User: The target is an AsnC/Lrp ligand binding domain-containing transcription regulator: MVDAVVLLCVFPGKEHPVKDEISRIEQVKSCRVTFGEYDLVAEVQTEKIKELGTLMTKKIRAIEGITKSVTLIISESLENNNPA
The starting nanobody is: QVQLVETGGGLVQAGGSLRLSCAASGRILYIINMAWFRQAPGTEREFVALIDDDDDTKYADSVKGRFVISRDNDKNMAYLQMNSLKSEDTAIYYCGADILWEGGVYTGDGGINYWGQGTQVTVSS

Backbone model:
Amino acid sequence: MVDAVVLLCVFPGKEHPVKDEISRIEQVKSCRVTFGEYDLVAEVQTEKIKELGTLMTKKIRAIEGITKSVTLIISESLENNNPA
Amino acid sequence: QVQLVETGGGLVQAGGSLRLSCAASGRILYIINMAWFRQAPGTEREFVALIDDDDDTKYADSVKGRFVISRDNDKNMAYLQMNSLKSEDTAIYYCGADILWEGGVYTGDGGINYWGQGTQVTVSS
């Protein structure tokens, strides 16, 4: 399994609509509104890194209202998925 | 930390061929898409070709049948084979990539987020 943390910025007033859309995605384990440089933090999990790429490009980044995303891939989750 | 470098540009006669290369280097965990765009003076940057991580390709209508995009994932390279070149193909050609990496900044929806500096292609009549 590949684990990642996604940090998101959204247009003002889009925090809860975007949170609701992200939370409906099967691979999203949690999504919470935050204060600070980023407006939302989501925890995501996929079987393989290619699926994380697809999740980001076809589902998360496609949501109206997102202005910025940063994907932090949890390094030990790659080591477990790539033993050789 | 990610750098894209284009090579293979130059001067060529109409009807001729060139092969462009794009090398991605730096902290790269996964490349989703690689693409070529071009820009002639006084115009906006225009799409030329894209290859995704399944090797599926898309082309601008103006280059279909003449240009072929390919990639080498082991070397983080993309290539653009340009055949039957025309004077309207004269432009600066930019390599772009949608790269998934830790700590990166991505803006907008689903597009190319890293660009090279470009390589000049000039087609003389």
Which site are we considering?

Reply: A target helix around residues 49–61 and a strand spanning T67–I73. Numbering is sequential along each chain, with no antibody scheme. All structures and binding effects here come from prediction, not experiment. Each trial modifies the parent, the best design so far. The first parent has no reliable pose, so its residues have no assignable contacts.

User: Trial 1 makes the replacements D53E and D54Q in the binder's CDR2, and L100Q and G103N in CDR3. What happens?

Reply: Computed binding goes down. The pose stays uncertain, leaving no contacts to explain why.

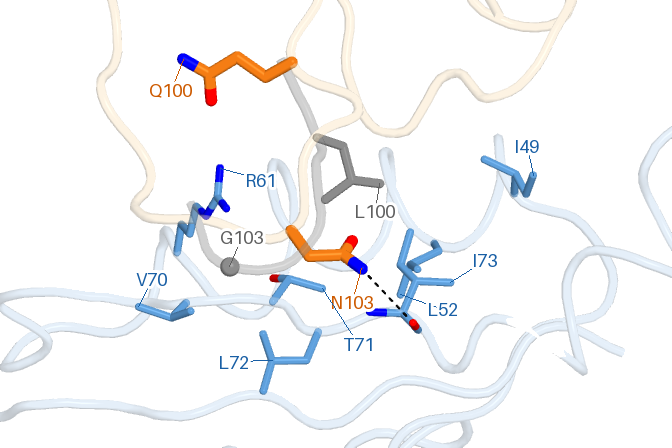
L100Q and G103N near target V70–I73, with old side chains gray, new ones orange and target residues blue. In every panel, a dashed line is a polar contact in that particular model; the description keeps to bonds found in a majority of the models.

User: What about E102G, G104M and G110S, all in CDR3?

Reply: The prediction is essentially level, still without a settled pose. The parent stays.

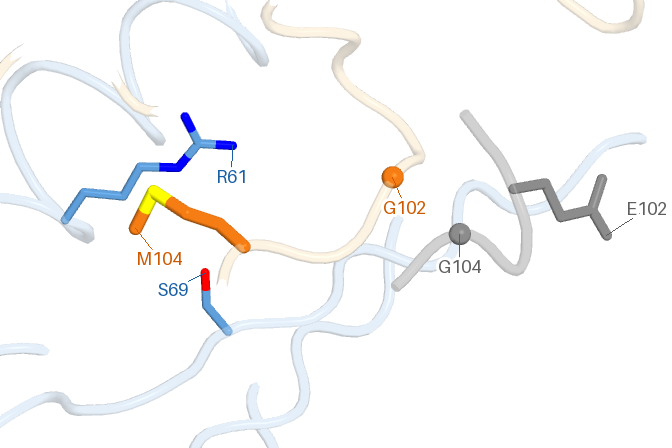
G104M and E102G, overlaid near target R61 and S69.

User: And D98R, L100V, V105Y and T107W in that loop?

Reply: This comes out behind in the prediction. Reversing a charge and adding aromatics yields no dependable interface.

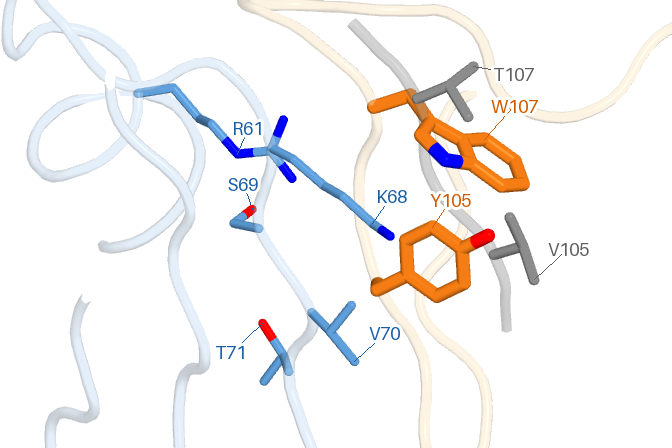
V105Y and T107W, overlaid near target R61 and K68–T71.

User: Next, D53W in CDR2 with D98Y and V105T in CDR3?

Reply: A weaker binder is expected. Two acids give way to aromatics, but without a trustworthy pose the cause is unknown.

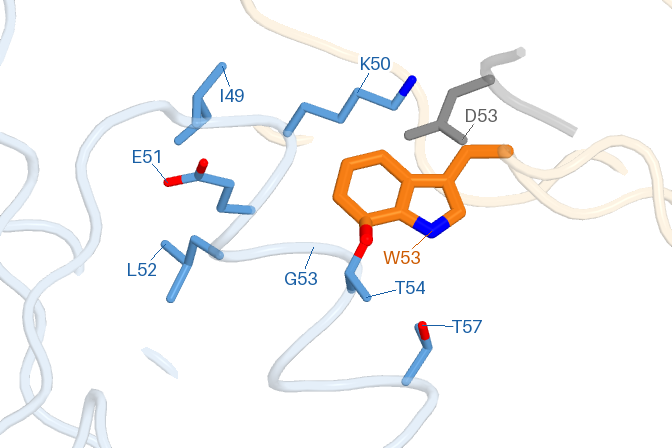
D53W beside target I49–T54 and T57.

User: Y106G alone removes a CDR3 ring. Does that matter?

Reply: Computed binding hardly moves. With neither design reliably placed, that says little about the tyrosine.

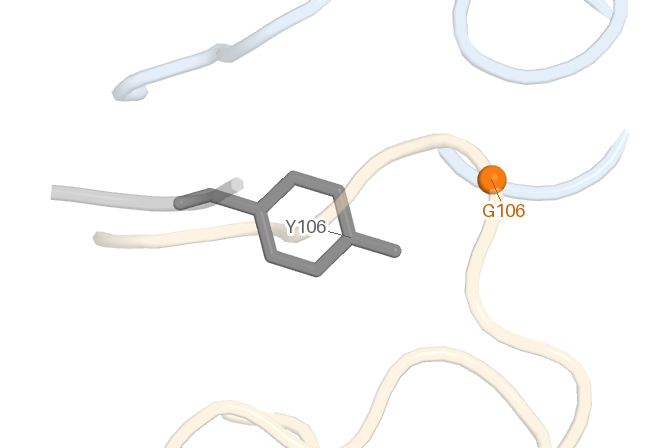
Y106G overlaid, with no target residue near enough to draw.

User: How about D53Q, D98E and V105D?

Reply: Rearranging these CDR2 and CDR3 charges leaves the prediction about even and the pose unresolved.

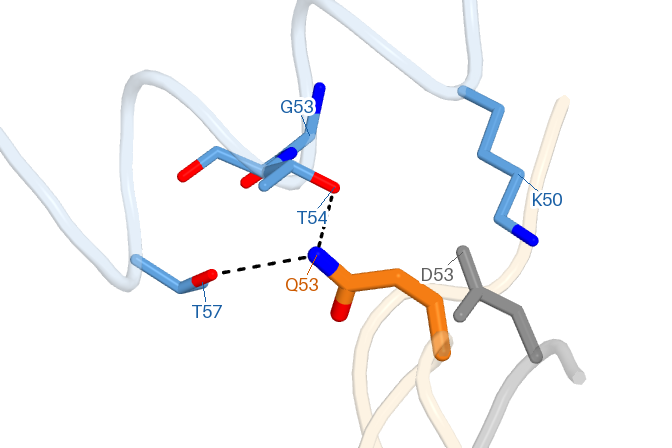
D53Q near target K50, G53, T54 and T57.

User: And G103Q by itself?

Reply: Adding this polar side chain to CDR3 makes no appreciable predicted difference, and placement remains doubtful.

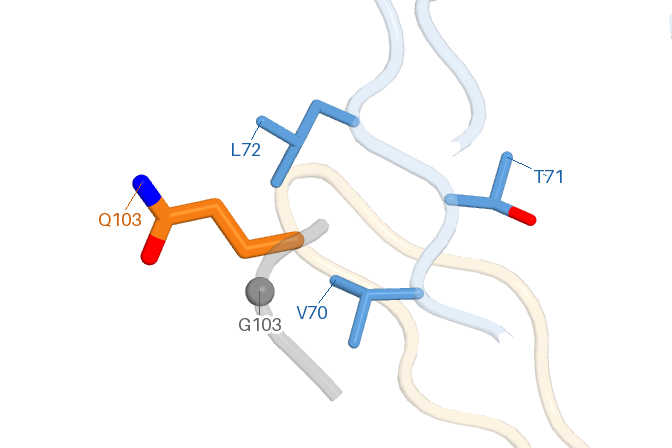
G103Q beside target V70, T71 and L72.

User: What if L29Y and Y30L in CDR1 accompany D109E in CDR3?

Reply: Swapping leucine and tyrosine while lengthening the acid gives a near tie in the prediction, with no credible pose.

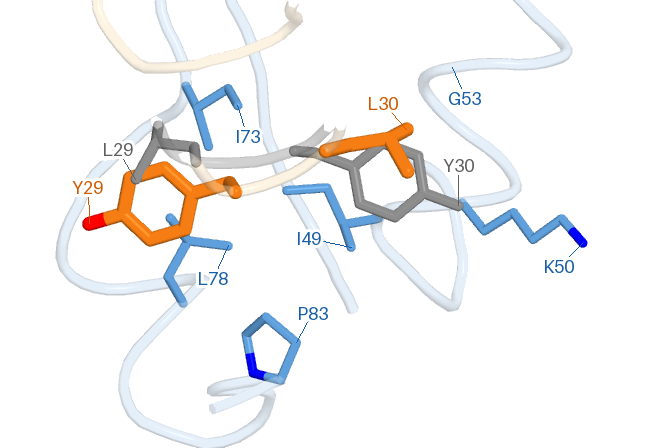
L29Y and Y30L near target I49, K50, G53 and I73.

User: D54Y, D98Q and D109N remove three acids from CDR2 and CDR3. The result?

Reply: Computed binding goes down, with no dependable contacts to account for it.

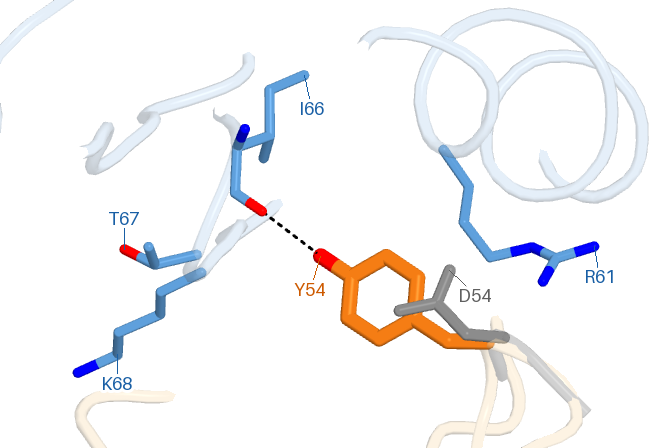
D54Y overlaid near target R61 and I66–K68.

User: And just D54G?

Reply: Expected binding is about the same without this CDR2 side chain, and the pose is still undefined.

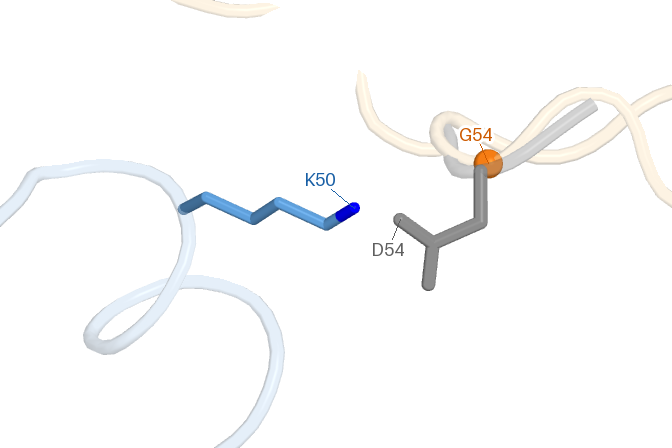
D54G near target K50.

User: What of G103L, Y106H and G110E in CDR3?

Reply: The prediction is roughly unchanged and offers no firm pose. The starting design remains the parent.

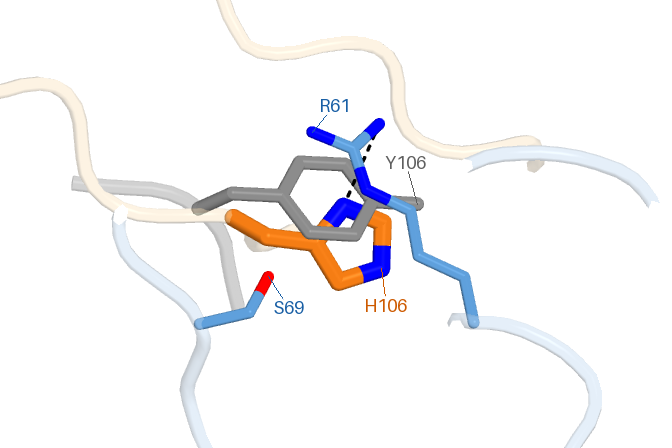
Y106H near target R61 and S69.

User: Trial 12 combines Y30Q and I32S in CDR1 with W101T in CDR3. How does it fare?

Reply: It comes out ahead in the prediction, gains a confident pose and becomes the parent. Binder Q30 lies against target G53 and T57 and hydrogen-bonds to target T54. Binder S32 grazes target R61, and binder T101 grazes target T71. Shedding bulk, perhaps the tryptophan's, may let the loops settle, though no replacement is isolated.

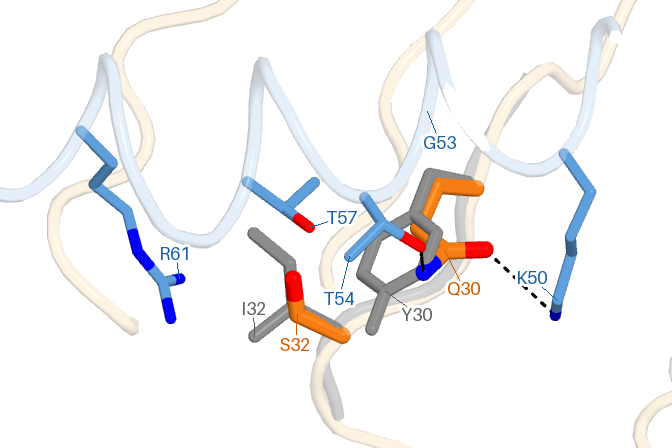
Y30Q and I32S, overlaid near target G53, T54, T57 and R61.

User: Next are L29I, D53E, L100F and G104Y. What do the old residues touch?

Reply: Binder L29 rests on target T71, and binder D53 forms a salt bridge with target K58. Binder L100 sits against target M56 and T57, while binder G104 brushes target S69–T71.

The variant is expected to be a much weaker binder, and its pose becomes unreliable. The new rings may crowd the helix and strand, although the reshaped residue 29 or longer acid could also contribute. The parent stays.

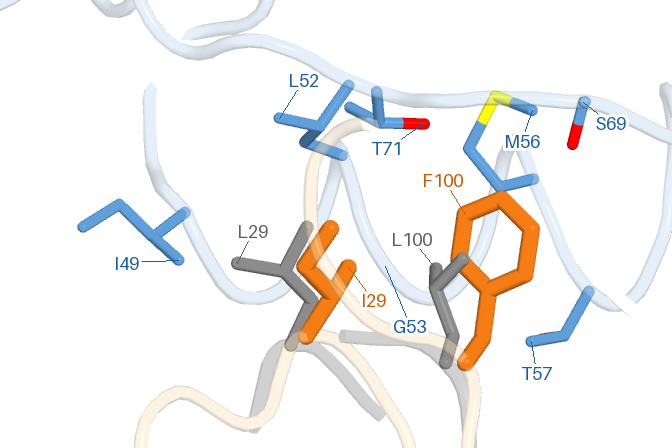
L100F and L29I, overlaid near target L52, M56, T57 and T71.

User: What about G108F alone, in CDR3?

Reply: Binder G108 makes a backbone hydrogen bond to target R61. With the replacement, computed binding goes up, giving a new parent.

Binder F108 nestles against target I60, R61, I66, K68 and S69, and forms a backbone-to-backbone hydrogen bond with target T67. The gain belongs to this one replacement. The ring probably covers nonpolar surface that glycine cannot reach, including the isoleucines and the carbon stems of arginine and lysine.

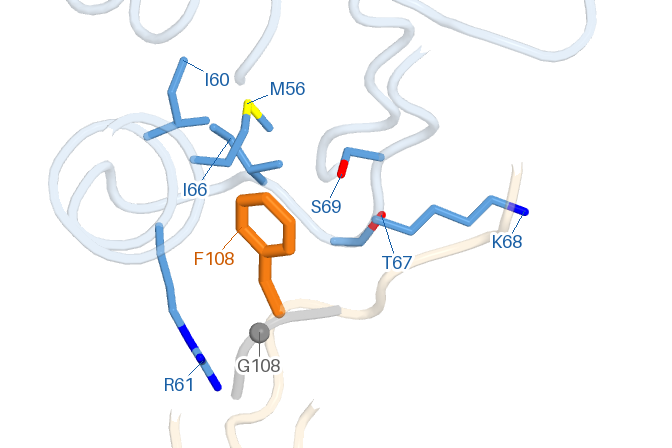
G108F among target I60, R61 and I66–S69.

User: Then D54Q, G103N and V105Y?

Reply: In the parent, binder D54 has a salt bridge with target K58, binder G103 pairs its backbone with that of target T71, and binder V105 leans on target K68.

The variant falls far behind in the prediction, loses its reliable pose and is dropped. Glutamine gives up the charge pairing, asparagine restricts a flexible backbone, and tyrosine may be too large beside the strand. Any of these could be responsible.

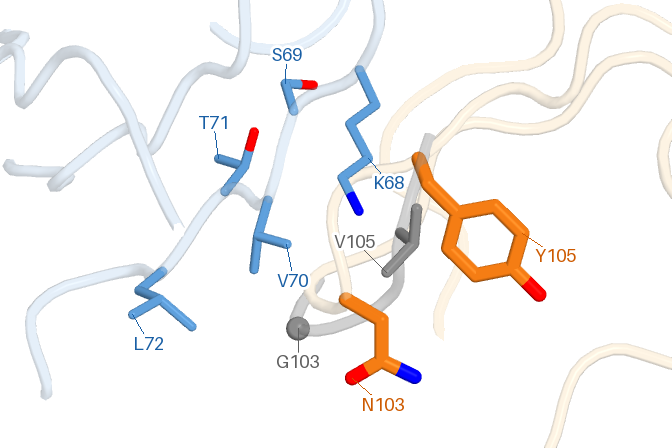
V105Y and G103N, overlaid along target K68–L72.

User: How do Q30Y, S32I, T101D and E102V do together?

Reply: Binder Q30 contacts target G53 and T57 and hydrogen-bonds to target T54. Binder S32 and T101 just reach target R61 and T71, respectively. Binder E102 lies against target I73 and hydrogen-bonds to its backbone.

This is expected to be a stronger binder and becomes the parent. Binder Y30 covers target G53, T54 and T57, and binder I32 presses on target T57 and R61. Binder D101 still only skims target T71, while binder V102 keeps the contact with target I73. Elsewhere, binder L29 gains target L52 and binder V105 gains target V70. Binder D98 loses a salt bridge and Y106 a hydrogen bond, both to target R61, and binder F108 leaves target I60.

Better nonpolar packing plausibly outweighs the lost polar bonds. Since binder Y30 and I32 are the starting residues again, removing W101 may be what mattered in trial 12.

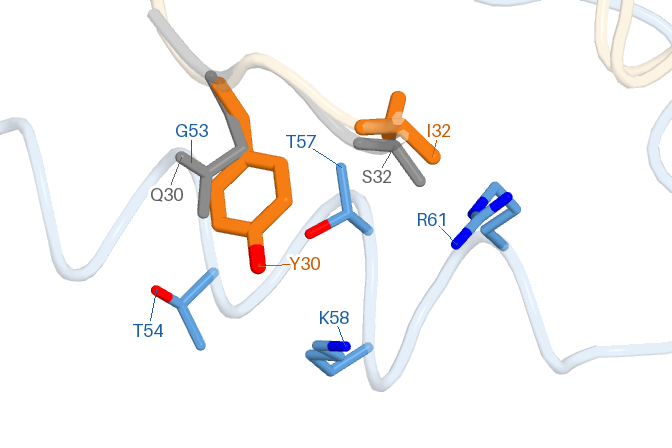
Q30Y and S32I beside target G53, T54, T57 and R61.

User: And I32F, D55G, D101A and F108R?

Reply: Binder I32 contacts target T57 and R61, binder D55 in CDR2 has no lasting partner, and binder D101 skims target T71. Binder F108 lies against target R61, I66, K68 and S69.

Computed binding goes down sharply, so the parent stays. Binder F32 keeps only target T57, while binder G55 and A101 behave like their predecessors. Binder R108 touches target T67 and bonds to its backbone, but loses the ring's contacts. A positive charge near target R61 and K68 is a likely liability, though it is not tested alone. Binder D98 regains its salt bridge and Y106 packs against target R61, without rescuing the design.

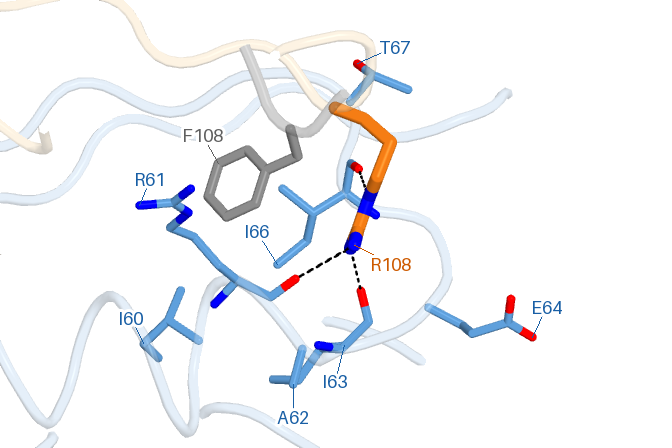
F108R near target I60–E64, I66 and T67.

User: Which design is best overall?

Reply: The one from trial 16: QVQLVETGGGLVQAGGSLRLSCAASGRILYIINMAWFRQAPGTEREFVALIDDDDDTKYADSVKGRFVISRDNDKNMAYLQMNSLKSEDTAIYYCGADILDVGGVYTFDGGINYWGQGTQVTVSS

It differs from the start only by W101D, E102V and G108F, has a confident modelled interface, and is expected to be a much stronger binder.

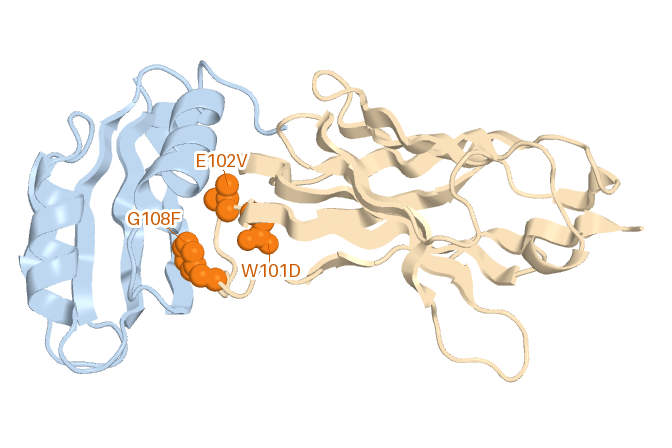
The final complex, with the target pale blue, the binder pale orange and side chains differing from the start as orange spheres.

User: So what does this target want?

Reply: The predictions favor nonpolar packing across the helix and strand. The clearest evidence supports phenylalanine at binder 108, against target R61, I66, K68 and S69. On the helix, binder Y30 offers a flat ring to target G53, T54 and T57, while aliphatic binder L29, I32 and L100 meet target L52, R61 and M56, respectively. Binder D53 supplies an acid for target K58.

Along the strand, the predictions favor compact valines at binder 102 and 105, against target I73 and V70, with the backbones of binder G103 and Y106 hydrogen-bonding to target T71 and S69.

They suggest avoiding arginine at binder 108, aromatics at 32, 100, 101, 104 and 105, and disturbing G103 or the acids at 53 and 54. These cautions rest on combined replacements, so each remains tentative.